Researcher: The target is a Roadblock/LAMTOR2 domain-containing protein from a Paracoccaceae bacterium: MPLKDALIAGLETVPQCETICYIDMDSGLVLASHSRQHRPQEFYDKIASLATRLMQSPSLADRFDKLDDNNKIDDDDRNIFVFGQNRTHVFVKAKTFPNHAICYMCARSAETQTLSDAVAKNRETIANAL

The starting design is a 91-residue minibinder: MSEKEKKILEDVKKALEEAIEEVKKGKEVEVVIEPENISLKLWKKIVNLAKKALDKAVEIKKKKEGGEPPPEPAVPLEPPLFIIVNKVKEQ

The two are predicted to dock like this:
């Protein structure tokens, strides 16, 4: 299954999901995306910038669990929920490549545990497509 | 609810109240909450509190700017943002 098809599947299965991005945090580029609406490149650039800041910034990474070396494997399975005025974004690290991230932009009302479960499944689908 | 979980909940409430005061001062706010090993019940309470605080922060910002926000903006993720970290494998 091509990566694009895995993103399309995520849009169909993740609750109230409007946009999915696959991000290379090292280059700051969105490598693949799928969205219900056309989104300009600036939209994707801002998402990639936030993913990098949340997951690779030393100041924020210290808050996200670099305190216990015995639990490093668990850090890769972490969800980061960003609640904004209109949307909930979920960021996770990609499974296949540690420097890649996936962002799911969903409706503000989407329930977080349901999002976590669906995101975990789609993350596996994406890993199998790579 | 355990004494540990009561303490976590109070710390979250305090952080959210402080964020609202910063928004009143015109500051852009990102609140980061990383609860450890909490029950699903407490998780849901924290999320609900954060969403209510975010609504209040947005209303305060709108009143200070005196403007109608645009429809879905071309640039996502404008402050205020409330960031909550959850471990995928455990509750």
């Amino acid at each position: 299954m091509p990566l694009k098809d895995a993103l399309i599947a995520g849009l169909e299965t993740v609750p109230q999901c409007e946009t999915i991005c696959y991000i290379d945090m090292d280059s700051g580029l969105v490598l693949a995306s799928h969205s219900r609406q056309h989104r300009p490149q600036e939209f994707y650039d801002k998402i990639a910038s936030l993913a990098t800041r949340l997951m690779q910034s030393p100041s924020l990474a210290d808050r996200f669990d670099k305190l216990d070396d015995n639990n490093k494997i668990d850090d890769d399975d972490r969800n980061i929920f960003v609640f904004g005025q209109n949307r909930t974004h979920v960021f996770v690290k990609a499974k296949t490549f540690p420097n890649h991230a996936i962002c799911y932009m969903c409706a503000r009302s989407a329930e977080t545990q349901t999002l976590s479960d669906a995101v975990a499944k789609n993350r596996e689908t994406i890993a199998n497509a790579l | 609810m355990s004494e540990k979980e009561k303490k976590i909940l109070e710390d979250v409430k305090k952080a959210l109240e402080e964020a609202i005061e910063e928004v009143k001062k015109g500051k852009e706010v990102e609140v980061v909450i990383e609860p450890e090993n909490i029950s699903l019940k407490l998780w849901k309470k924290i999320v609900n509190l954060a969403k209510k605080a975010l609504d209040k922060a947005v209303e305060i910002k709108k009143k200070k700017e005196g403007g109608e926000p645009p429809p879905e903006p071309a640039v996502p993720l404008e402050p205020p943002l409330f960031i909550i970290v959850n471990k995928v494998k455990e509750q």

Where do they meet?

Modeller: The binder's second strand pairs backbone to backbone with target Asn79, Phe81 and Phe83. Its second helix lies over those two phenylalanines, while a loop carrying Pro76 and Leu77 rests against the target helix bearing Ile47 and Leu50. All structures and binding effects here are computed predictions, not experimental findings.

Researcher: What does the binder mutant Asn37→Lys + Trp43→Phe do?

Modeller: The modelled interface improves, making this the incumbent. In the binder's second helix, Trp43 packs against target Phe81 and hydrogen-bonds to Thr112; the smaller phenylalanine packs against both, so that bond appears dispensable. Binder Lys37, in a loop, also begins to graze target Asn71 and Ile73, and either swap could be responsible.

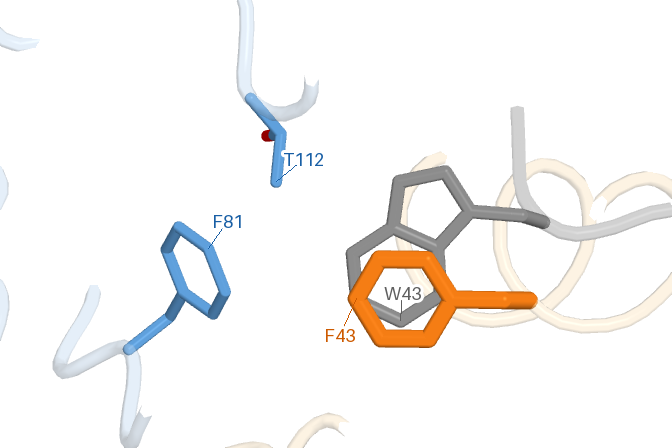
Binder Trp43→Phe beside target Phe81 and Thr112, with the old side chain gray, the new one orange and target residues blue. The close-ups each come from a single predicted structure, whose polar contacts are dashed; the text goes by what most predictions agree on, which may be fewer bonds.

Researcher: And Phe43→Tyr + Glu78→Lys on that incumbent?

Modeller: The modelled interaction gets much weaker. Tyrosine keeps target Thr112 but loses Phe81, perhaps because its hydroxyl is awkward on a largely nonpolar patch. Binder loop position 78 has no stable contact either way, though its charge reversal could matter.

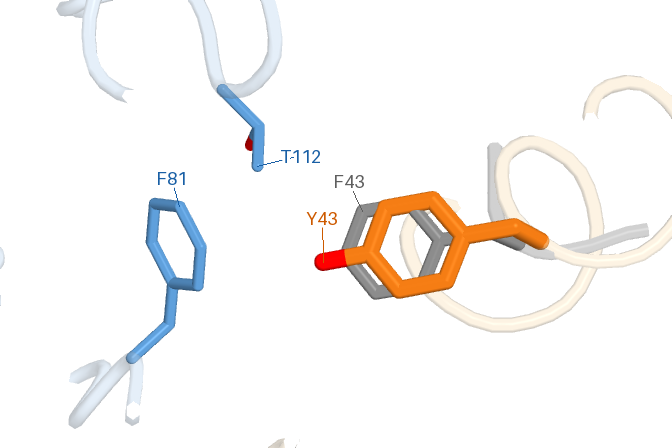
Binder Phe43→Tyr with target Phe81 and Thr112.

Researcher: What about Ala74→Lys + Glu78→Gln?

Modeller: This pair is predicted to be helpful and joins the incumbent. Binder position 74 gives up target Arg39 and Pro40 for a light touch on target Phe43, and the new glutamine brushes target Lys46. In the same binder loop, Pro76 gains packing against target Lys46 and Ile47, and Leu77 against target Leu50, suggesting the loop settles better overall.

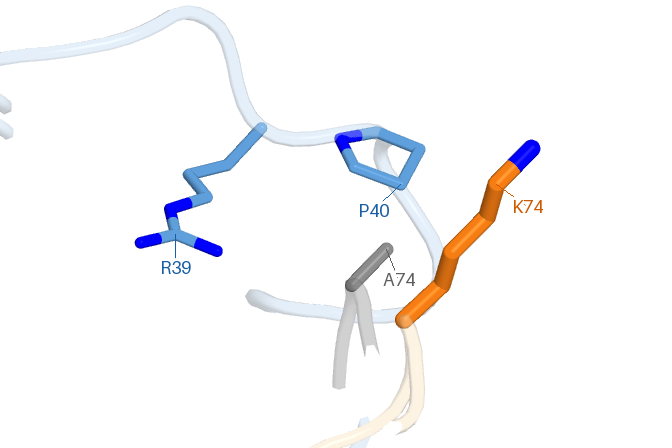
Binder Ala74→Lys with target Arg39 and Pro40.

Researcher: How does Leu77→Ile + Lys89→Asn fare?

Modeller: The modelled interface deteriorates sharply. Binder Leu77 reaches target Lys46, Ile47, Leu50, Val82 and His89; isoleucine keeps only Leu50 and His89. It branches closer to the backbone, which probably fits this pocket poorly. Binder Asn89 picks up target Asp77 without rescuing the mutant.

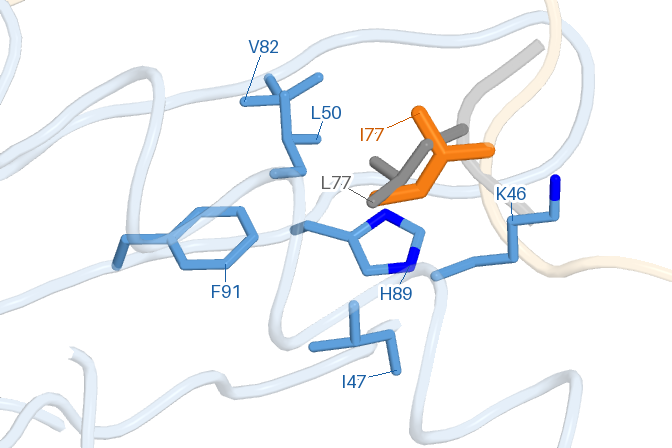
Binder Leu77→Ile among target Lys46, Ile47, Leu50, Val82, His89 and Phe91.

Researcher: Leu81→Phe + Ile84→Val?

Modeller: Together they are predicted to be very harmful. Both strand positions keep their partners: target Val82 for the first, target Phe81 and Phe83 for the second, so those contacts do not explain it. Binder Leu77 does lose target Lys46 and Ile47, possibly displaced by the new ring.

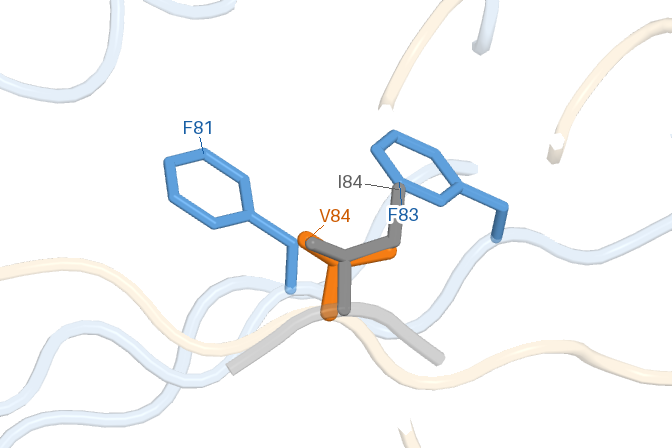
Binder Ile84→Val with target Phe81 and Phe83.

Researcher: What happens with Leu77→Phe + Val85→Ala?

Modeller: The modelled interaction is essentially unchanged, so the incumbent stays. Phenylalanine retains all of leucine's partners and adds target Phe91, while binder Ala85 still meets target Ile80. The pocket seems to accept a nonpolar ring, but the binder shifts and its Phe43 leaves target Phe81, so gains and losses may cancel.

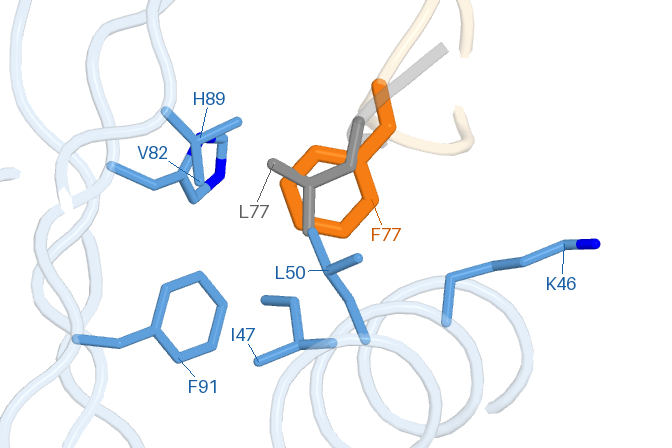
Binder Leu77→Phe among target Lys46, Ile47, Leu50, Val82, His89 and Phe91.

Researcher: And Leu77→Ile + Lys89→Ile?

Modeller: The modelled interaction becomes far weaker. Binder Ile77 again misses target Lys46, Ile47 and Val82, while binder position 89 has no lasting contact before or after. The same loss with a different companion swap points toward position 77.

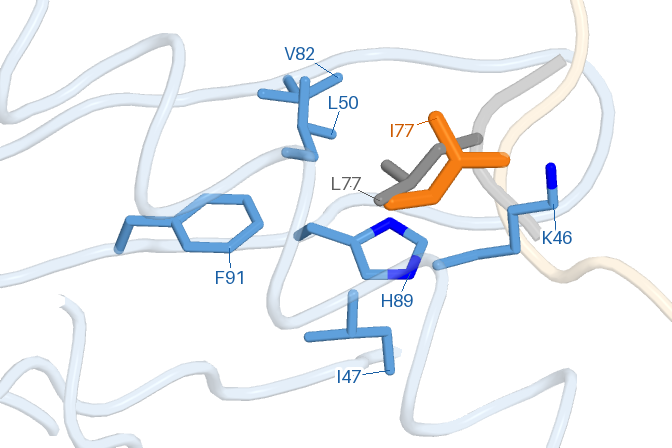
Binder Leu77→Ile among target Lys46, Ile47, Leu50, Val82, His89 and Phe91.

Researcher: What of Glu30→Met + Val58→Trp?

Modeller: It is predicted to be harmless, but brings no gain and is not kept. On the binder's first strand, methionine replaces a salt bridge to target Arg53 with glancing contacts to Arg53 and Leu50. On the second helix, tryptophan rests on target Gln85 as valine does. The bridge may be expendable, or offset by new contacts between binder Lys51 and target Arg108.

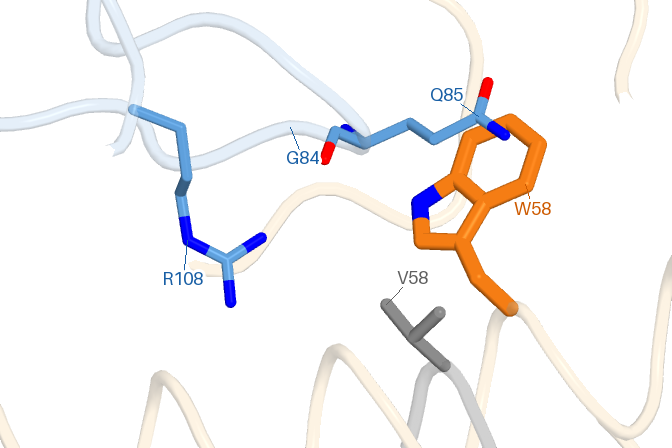
Binder Val58→Trp with target Gly84, Gln85 and Arg108.

Researcher: Phe43→Ile + Lys61→Ala?

Modeller: The modelled interface deteriorates badly. Isoleucine loses both target Phe81 and Thr112, suggesting it lacks the ring's reach and flat face. Alanine, farther along the same helix, removes a faint contact with target Gln85 and may share the blame.

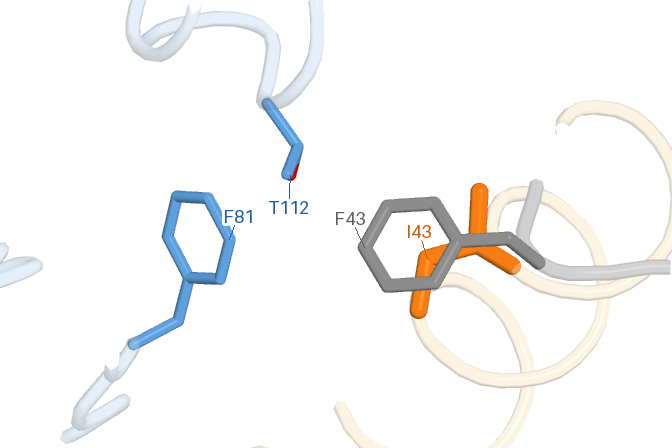
Binder Phe43→Ile with target Phe81 and Thr112.

Researcher: How about Leu77→Gln + Ile84→Thr?

Modeller: This mutant is predicted to be highly harmful, and it docks differently. Glutamine only skims target Lys46 and Arg53. Binder position 84 loses its backbone pairing with target Phe81 and its packing against Phe83, meeting target Leu60 instead. Making both hydrophobic side chains polar probably removes much of the reward for burying them.

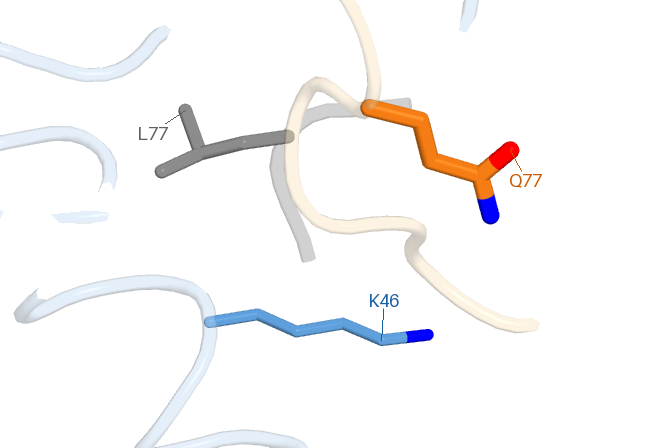
Binder Leu77→Gln near target Lys46, with the old binder overlaid on the new pose.

Researcher: And Asp55→Glu + Leu77→Gln?

Modeller: A much weaker modelled interaction results. Glutamine holds none of leucine's contacts, and binder helix position 55 loses its salt bridge to target Arg108 despite keeping its charge. Either loss could contribute.

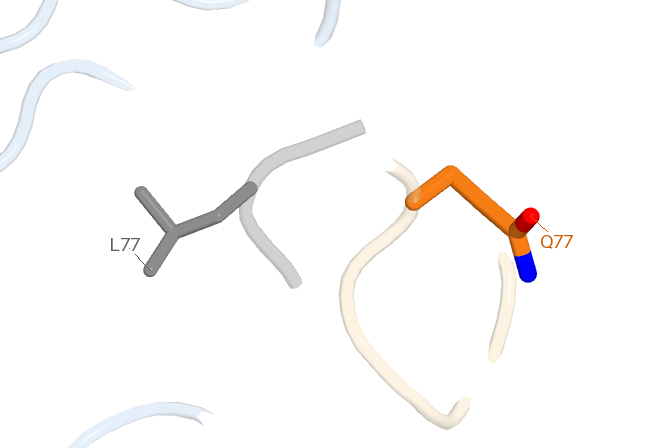
Binder Leu77→Gln, with the old binder overlaid on the new pose and no target residue near enough to draw.

Researcher: What does Lys61→Pro + Phe82→Asp do?

Modeller: The modelled interface deteriorates severely. The binder shifts, its residue 82 no longer pairs with the backbone of target Phe83, and its residue 61 leaves target Gln85. Aspartate is a poor strand former and proline disrupts helices, so both may undermine the binder's shape.

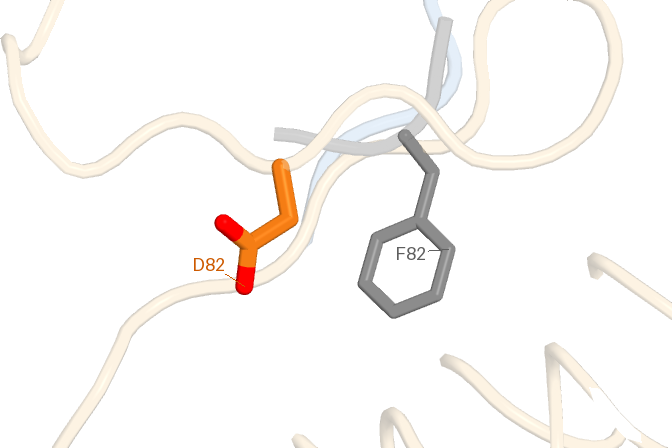
Binder Phe82→Asp, with the old binder overlaid on the new pose and no target residue near enough to draw.

Researcher: Lys61→Asp + Leu81→Lys?

Modeller: That combination is predicted to be very harmful. Aspartate still grazes target Gln85, but the new lysine loses leucine's packing against target Val82. The binder moves, and its Pro76 comes off target Phe43 and Ile47. A charge is probably unwelcome beside that nonpolar surface.

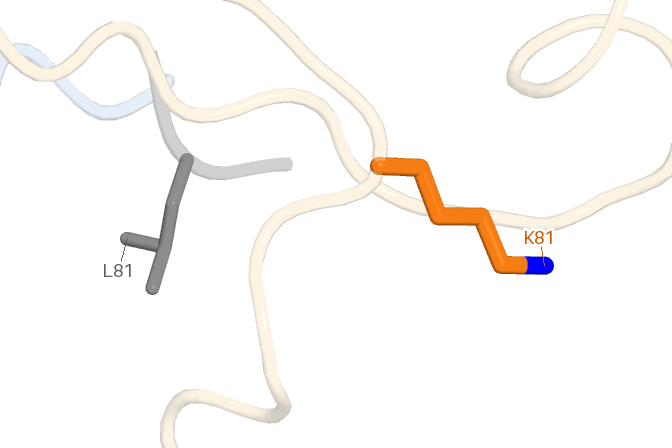
Binder Leu81→Lys, with the old binder overlaid on the new pose and no target residue near enough to draw.

Researcher: What about Lys61→Ala + Gln78→Arg?

Modeller: The modelled interaction weakens greatly. Light contacts with target Gln85 and Lys46 disappear, and binder Leu77 also loses that lysine. Arginine may be repelled by its positive charge, though such small contact changes hardly explain so large an effect.

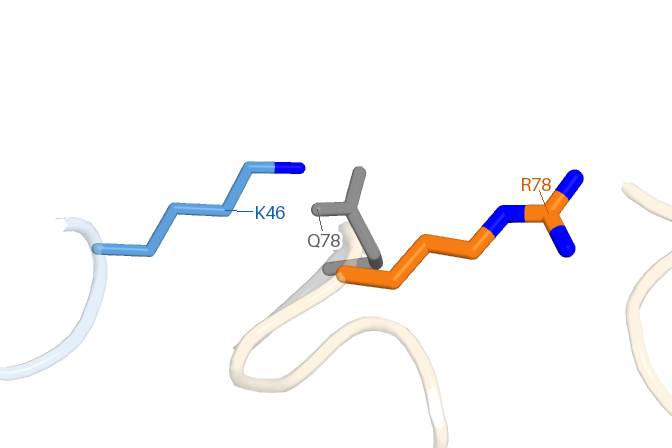
Binder Gln78→Arg with target Lys46.

Researcher: How does Leu77→Ile + Ile83→Val compare?

Modeller: The modelled interface deteriorates markedly. Binder Ile77 once more holds only target Leu50 and His89. In the binder's strand, the shorter Val83 keeps target Val82 but loses target Leu54, so both swaps thin the hydrophobic packing.

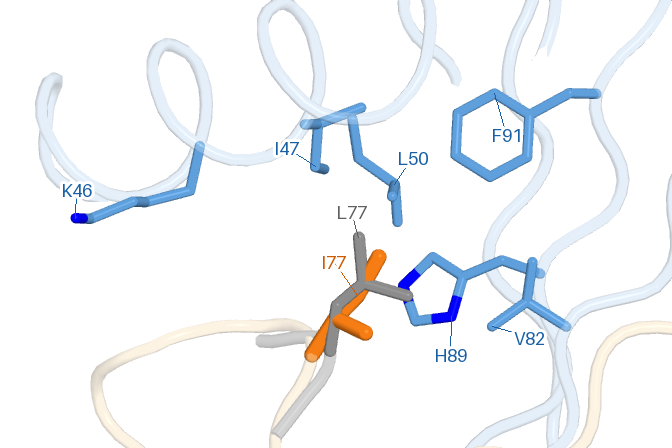
Binder Leu77→Ile among target Lys46, Ile47, Leu50, Val82, His89 and Phe91.

Researcher: And Phe43→Tyr + Leu77→Tyr?

Modeller: These swaps are predicted to be strongly harmful together. Binder Tyr43 loses target Thr112 and scarcely reaches Phe81, while binder Tyr77 keeps only target Lys46 and Leu50. Since phenylalanine is accommodated at both positions, the hydroxyls are plausible culprits.

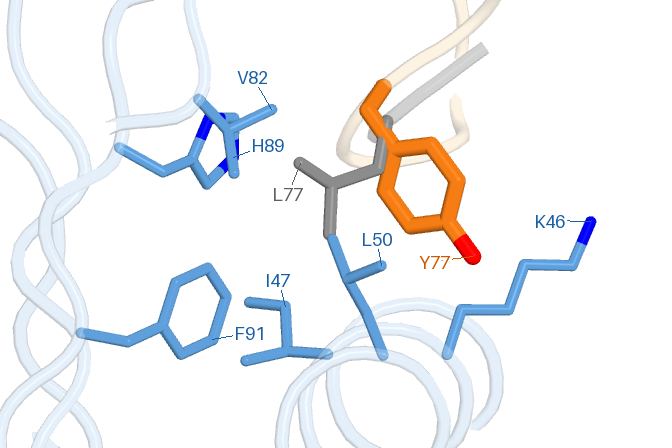
Binder Leu77→Tyr among target Lys46, Ile47, Leu50, Val82, His89 and Phe91.

Researcher: Glu72→Pro + Lys74→Arg?

Modeller: The modelled interaction gets much weaker. Arginine gains a salt bridge to target Glu42, but proline forfeits one to target Arg87, along with packing against target Asn86. Binder Leu77 also loses target Lys46 and Ile47, suggesting the altered loop sits less well.

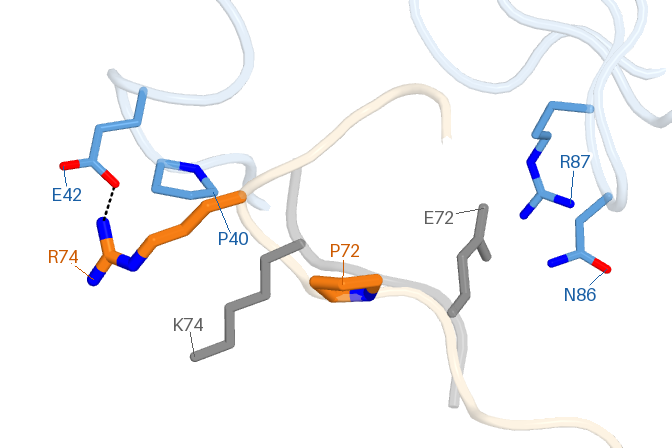
Binder Glu72→Pro + Lys74→Arg with target Pro40, Glu42, Asn86 and Arg87.

Researcher: What does Val32→Thr + Glu36→Gly do?

Modeller: The modelled interaction gets stronger, and this mutant becomes the incumbent. Neither original residue has a stable contact. Now binder Thr32, on the first strand, packs against target Leu60 and Ala61, while Gly36 in the following loop brushes target Asn71 and Ile73. Binder Asp11, Val12 and Ile33 also gather around target Phe64. Glycine's flexibility may let these surfaces meet, but the two swaps' effects cannot be separated.

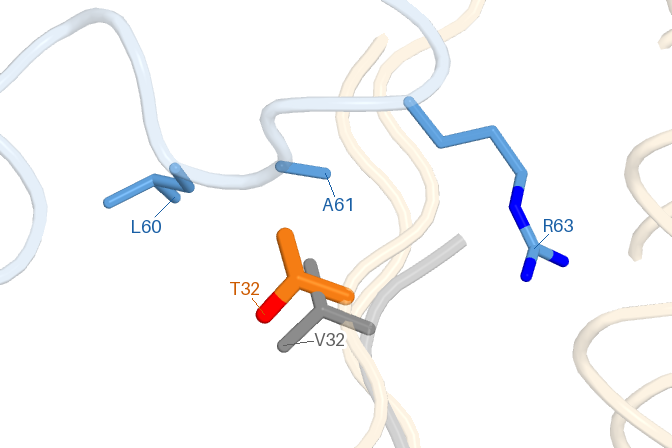
Binder Val32→Thr with target Leu60, Ala61 and Arg63.

Researcher: Which design is best overall?

Modeller: The one carrying Val32→Thr + Glu36→Gly + Asn37→Lys + Trp43→Phe + Ala74→Lys + Glu78→Gln. Its modelled interface is greatly improved over the start and confidently predicted. Its sequence is: MSEKEKKILEDVKKALEEAIEEVKKGKEVEVTIEPGKISLKLFKKIVNLAKKALDKAVEIKKKKEGGEPPPEPKVPLQPPLFIIVNKVKEQ

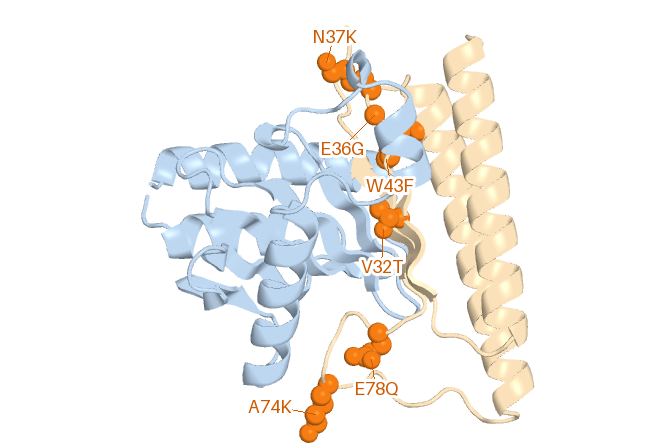
The final complex, with the target pale blue, the binder pale orange and side chains that differ from the start as orange spheres.

Researcher: So what does this target want from a binder?

Modeller: The predictions favor a strand whose positions 82, 84 and 86 pair with the target's backbone, with hydrophobic packing around it. That means binder Leu81 and Ile83 against target Val82, binder Ile84 against target Phe83, and phenylalanine at binder position 43 over target Phe81 and Thr112. Binder position 77 suits leucine, or apparently phenylalanine, in the pocket around target Ile47, Leu50 and Val82.

At the edges, they favor keeping the salt bridges from binder Asp55 and Glu72 to target Arg108 and Arg87, respectively. They also favor binder Lys74 with neutral Gln78, and Thr32 with Gly36, a pair that comes with added coverage of target Leu60 and Phe64.

In the binder, they disfavor isoleucine or tyrosine at 43 and 77, glutamine at 77, and polar replacements at 81, 82 and 84. Mutants that shorten the strand's isoleucines, put a ring at 81 or replace Lys61 also fare poorly. Because every swap comes with a partner, each single-position preference is an inference, best supported where it recurs, as at 43 and 77.